Student: A tyrosine lies on a strand of V-type ATP synthase subunit F, a polar hydroxyl among largely hydrophobic neighbours. How does our three-helix minibinder meet that site?

The target is: MARYQIAVIGDKDSVLGFKALGLATFPVDSVDQARTTLHTIAKENYGIIYLTETLAASMDSDIARYKDELTPAIILIPGKEGSQGIGMRNIKKAVERAVGADIL

The starting binder is: SLEDIDFDFVAGSLYQILLVLEKRVKNSKSDDHPGKAFAFKKIDEAGKVLIEIARKYLSGEIDLKETLKRLRPAARMVEEVVSASFDAMA

Tutor: Binder helix 1 covers that tyrosine, target Y50. Helix 2 meets the target helix bearing I91 and V95, and helix 3 runs from target L21 to the target's N-terminus. All structures and binding effects here are computed, not measured. Each variant is compared with the parent, the best design so far, and only an improvement replaces it.

Student: The first variant combines I17Y and R76M. Binder I17, in helix 1, touches target I6, I48 and Y50, while R76, in helix 3, hydrogen-bonds to the backbone of target L21. What happens?

Tutor: It is predicted to bind far worse. Y17 meets target Y50 and I75 but leaves I6 and I48, and M76 loses the hydrogen bond. The ring may be too bulky, though this pair cannot separate the two effects.

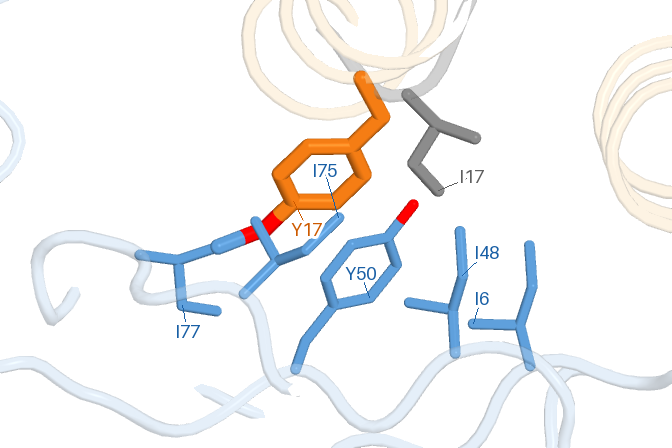
I17Y beside target I6, I48, Y50 and I75, with the old side chain gray, the new one orange and target residues blue. Throughout, dashed lines are the polar contacts of just the one model drawn; a bond that most other predictions lack is treated as absent in the text.

Student: What about L68Y in helix 3, where the leucine only grazes target L21?

Tutor: Predicted affinity is about the same. The tyrosine rests more fully against target L21, apparently to little benefit, so the parent keeps leucine.

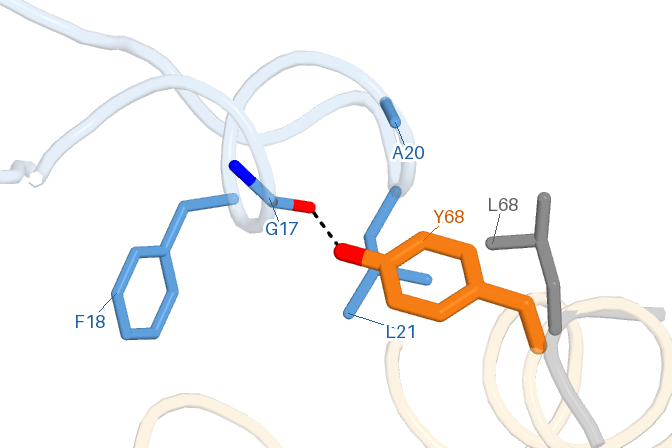
L68Y with target G17, F18, A20 and L21.

Student: Binder L50, in helix 2, has marginal contact with target I91. How does L50Y fare?

Tutor: It is expected to leave affinity essentially unchanged. The new tyrosine finds no lasting partner, and binder A54 loses contact with target I91. Position 50 probably contributes little to the interface.

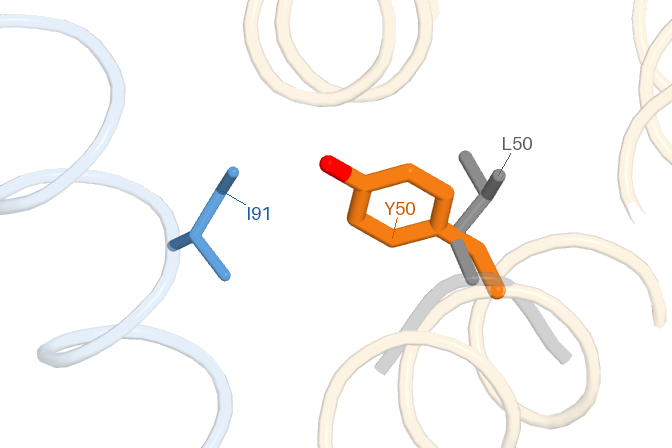
Binder L50Y with target I91.

Student: And L14D in helix 1? The leucine lightly brushes target L21, L23 and Y50.

Tutor: That variant is expected to be a much weaker binder. D14 just reaches target F18, L21 and Y50, and binder I5 loses target L16. The likely cost is putting a charge in hydrophobic surroundings, where it sheds water without finding an opposite charge.

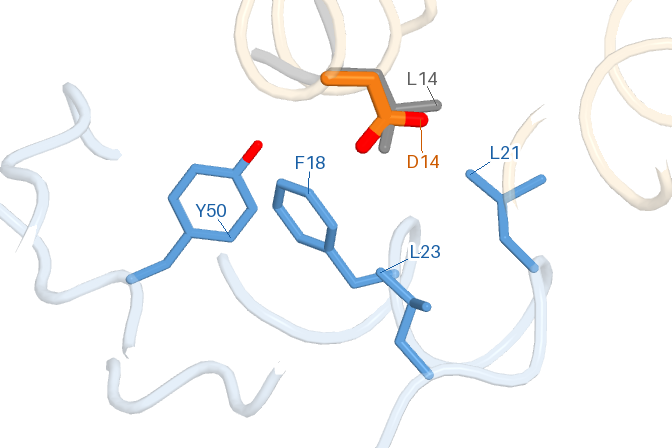
L14D with target F18, L21, L23 and Y50.

Student: Near the end of helix 3, binder D87 forms a salt bridge with target R3. What does D87N do?

Tutor: It is expected to enhance affinity, and this variant becomes the parent. The salt bridge goes, but N87 lies against target M1 and A2 and hydrogen-bonds to the A2 backbone. An amide can donate hydrogen bonds as well as accept them, which may suit this stretch of backbone better than a carboxylate.

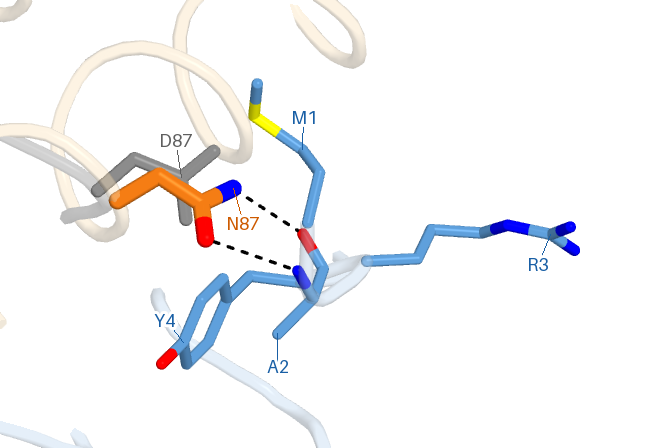
D87N with target M1, A2, R3 and Y4.

Student: Binder D6 sits in a loop with no consistent target contact. What follows from D6N?

Tutor: The variant is predicted to bind much like the parent, so it is set aside. N6 has no steady partner either, which is probably why removing the charge matters little.

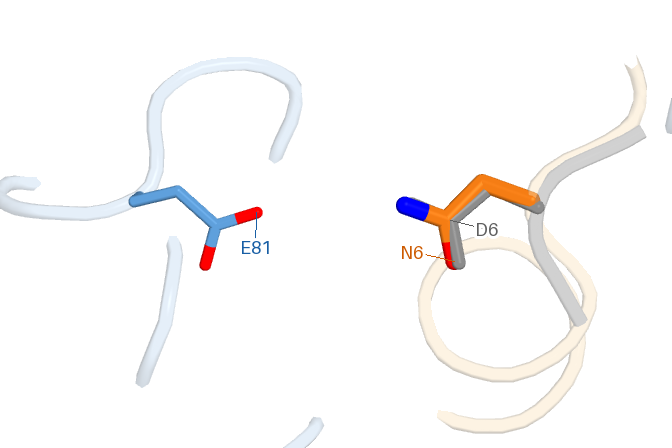
D6N with target E81.

Student: Next come D8E and F86Y together. Binder D8, in helix 1, touches target M88, and F86, in helix 3, nestles among target Y4, G47, I48, L70 and T71.

Tutor: Predicted affinity hardly moves, and neither is kept. E8 retains target M88 and adds a salt bridge to K92. Y86 hydrogen-bonds to the backbone of target G47 but loses I48. The new polar bonds may only repay the cost of displacing water.

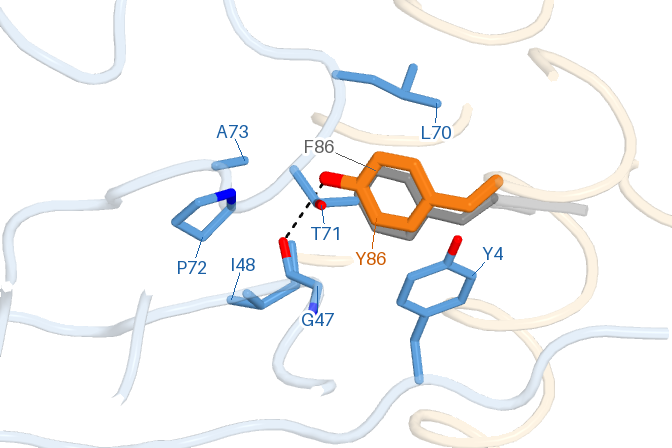
F86Y with target Y4, G47, I48, L70 and T71.

Student: What if I17F alone replaces the isoleucine that meets target I6, I48 and Y50?

Tutor: Predicted affinity is lower. F17 exchanges target I6 for I75, and the backbone hydrogen bond linking binder S13 to target Y50 disappears. Together with the I17Y variant, this suggests that an aromatic ring crowds the spot.

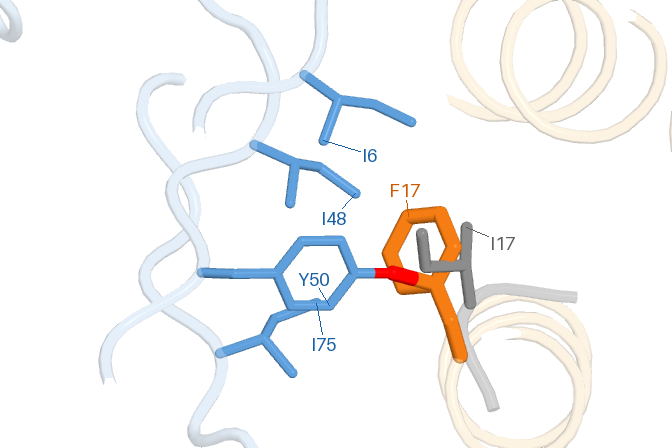
I17F with target I6, I48, Y50 and I75.

Student: How about L14N, at the leucine that skims target L21, L23 and Y50?

Tutor: It is expected to reduce affinity, though less severely than L14D. N14 makes only faint contact with those residues and target F18. Since a neutral amide also does harm, charge seems to be only part of the problem: this position probably needs a hydrophobic side chain.

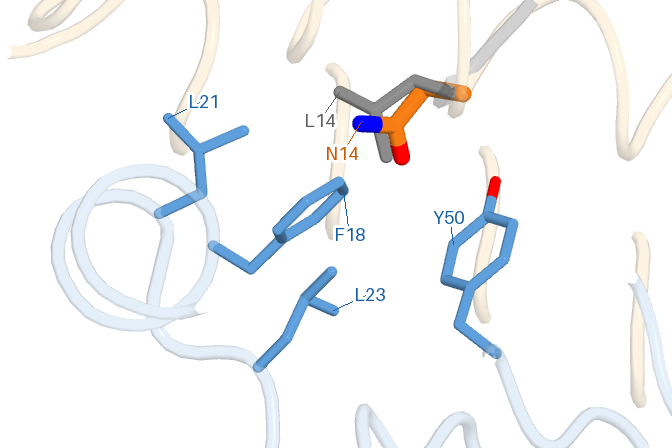
L14N with target F18, L21, L23 and Y50.

Student: In helix 2, binder I51 leans on target A94 and V95. What comes of I51Y?

Tutor: The variant is predicted to bind about as well as the parent, which stays. Y51 keeps target V95 but not A94, binder R55 loses target V95, and binder Q16 gains target I75. This region appears to tolerate some rearrangement.

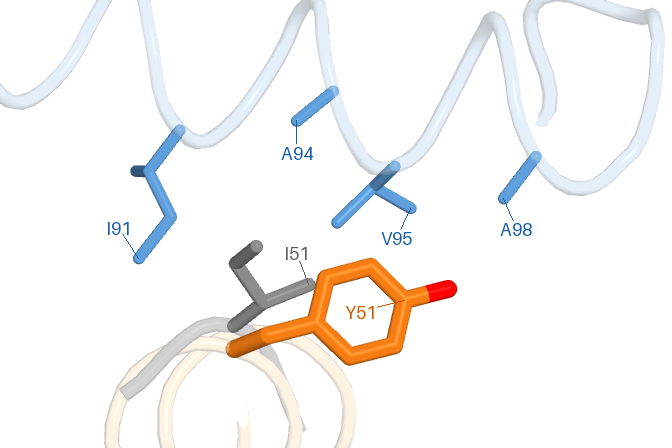
I51Y with target I91, A94, V95 and A98.

Student: And R76K, at the arginine that hydrogen-bonds to the backbone of target L21?

Tutor: No real change in affinity is predicted, and arginine remains. K76 has no stable target contact, while binder E79 gains a hydrogen bond to the backbone of target I6. The arginine's bond looks dispensable, which hints that I17Y was the greater burden in the first variant, although methionine is not lysine.

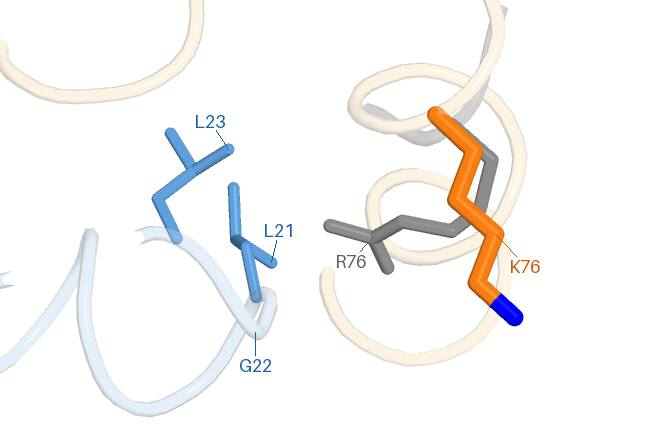
R76K with target L21, G22 and L23.

Student: What does I17T do to the position facing target I6, I48 and Y50?

Tutor: This variant is predicted to bind better and becomes the parent. T17 touches target I48, Y50 and I75 and hydrogen-bonds to Y50. Binder E79 also bonds to the backbone of target I6. Threonine is branched like isoleucine but smaller, so it plausibly avoids the crowding of the rings, offering a methyl to the hydrophobic residues and a hydroxyl to the tyrosine.

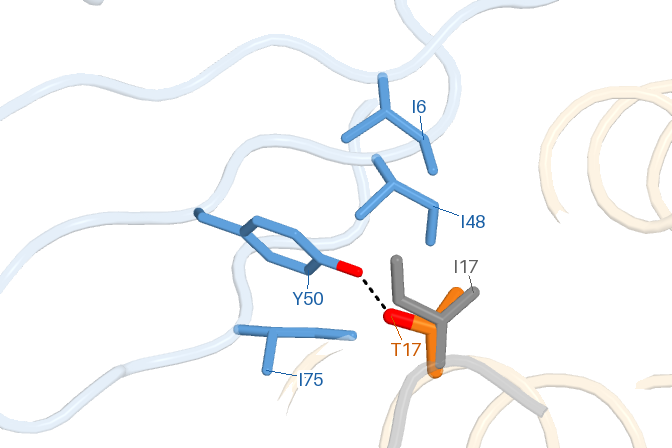
I17T with target I6, I48, Y50 and I75.

Student: R72K and S83T come together in helix 3. Binder R72 touches target L21 and hydrogen-bonds to the A20 backbone, and binder S83 bonds to the backbone of target Y4.

Tutor: Predicted affinity stays level, so neither carries forward. T83 preserves the bond to target Y4, while K72 keeps target L21 but loses the A20 bond. Both substitutions are conservative and seem to retain what matters.

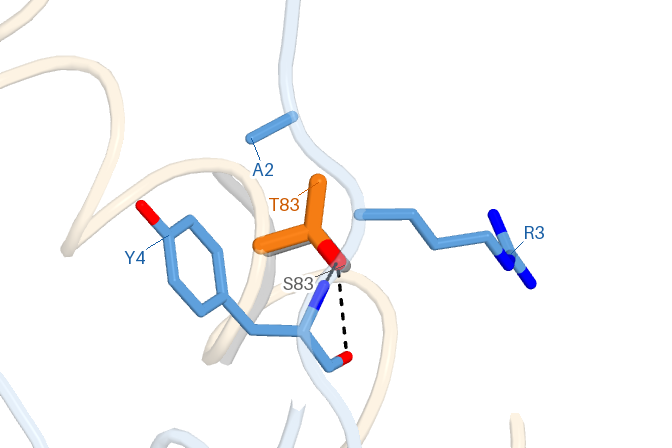
S83T with target A2, R3 and Y4.

Student: What about I51V with V82Y? Binder I51 touches target A94 and V95, and V82, in helix 3, sits among target Y4, I6, G47 and I48.

Tutor: Predicted affinity is far lower. V51 keeps the same partners. Y82 loses target I6, reaches T71 and hydrogen-bonds to the L70 backbone, while binder L21 loses target I48 and binder F86 loses target G47. An oversized residue at 82 is the likelier cause, but no variant isolates it.

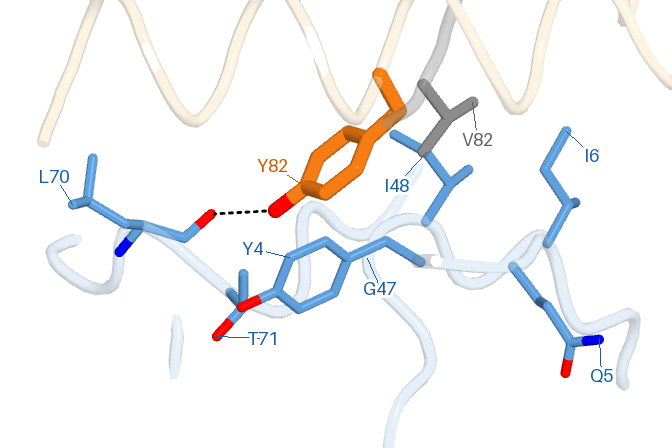
V82Y with target Y4, I6, G47, I48, L70 and T71.

Student: Now D6N is paired with A11L. Binder D6 has no regular partner, and A11, in helix 1, just brushes target I91.

Tutor: The pair is expected to make a stronger binder, and both enter the parent. N6 still has no steady contact, and L11 still only grazes target I91. Elsewhere, binder R24, L68 and E79 gain target A73, A20 and Q5, respectively. D6N alone was neutral in an earlier parent, which points toward A11L or the combination, but the contacts at these positions do not explain the gain.

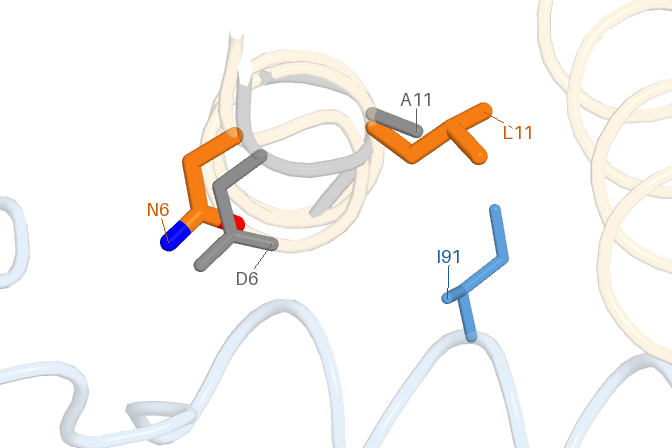
A11L and D6N with target I91.

Student: Binder R55, in helix 2, lies along target V95 and V99. How does R55K compare?

Tutor: It is predicted to bind similarly and is not adopted. K55 keeps those contacts and adds a salt bridge with target D102, while binder R24 loses target A73. Competition from water may leave that bridge worth little.

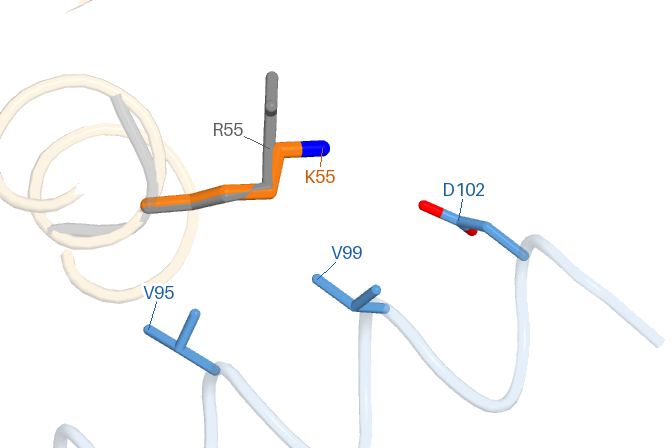
R55K with target V95, V99 and D102.

Student: And F9L in helix 1, where the phenylalanine now touches target P78?

Tutor: Expected affinity is about equal, so phenylalanine stays. L9 contacts target F18, I77 and P78, suggesting that either hydrophobic side chain can serve.

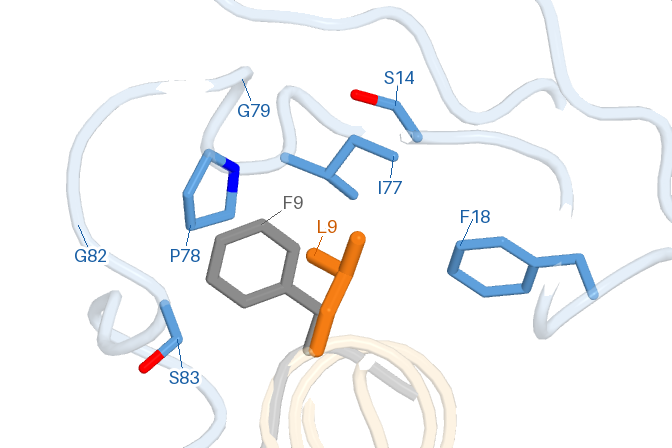
F9L with target F18, I77 and P78.

Student: Which design is best overall?

Tutor: The one carrying D6N, A11L, I17T and D87N. It is predicted to bind far better than the start, and its interface is modelled with confidence.

Its sequence is: SLEDINFDFVLGSLYQTLLVLEKRVKNSKSDDHPGKAFAFKKIDEAGKVLIEIARKYLSGEIDLKETLKRLRPAARMVEEVVSASFNAMA

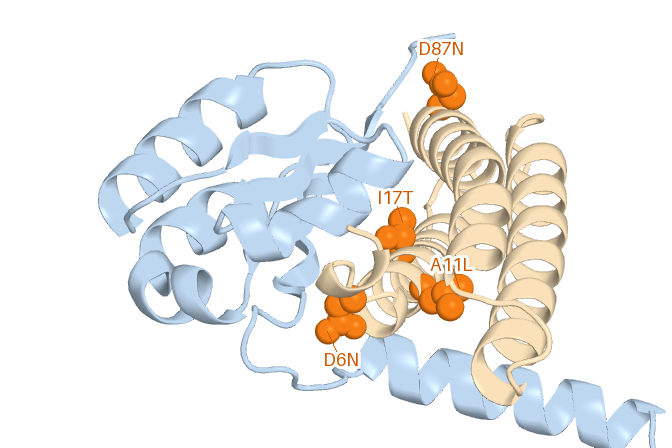
The whole final complex, with the target pale blue, the binder pale orange and the side chains that differ from the start as orange spheres.

Student: So what does this target want from a binder?

Tutor: The predictions favor a broad hydrophobic interface with well-placed polar groups. Binder V10, L71 and A75 gather around target L21, while binder V82 and F86 cover target Y4 and I48. Binder Y15, I51 and R55 line the target helix from N90 to V99, and position 9 accepts phenylalanine or leucine beside target P78.

Among the side chains compared, the predictions prefer a small hydrogen-bonding threonine at binder position 17, facing target Y50, and a neutral amide at 87, facing the target's N-terminal backbone. They also favor leucine at binder position 14, and leucine at 11 together with asparagine at 6.

They argue against aromatic rings at 17, charged or polar residues at 14, and probably bulk at 82. Added salt bridges bring no predicted gain in these variants, so size and polarity that match the local surface look like the better guide.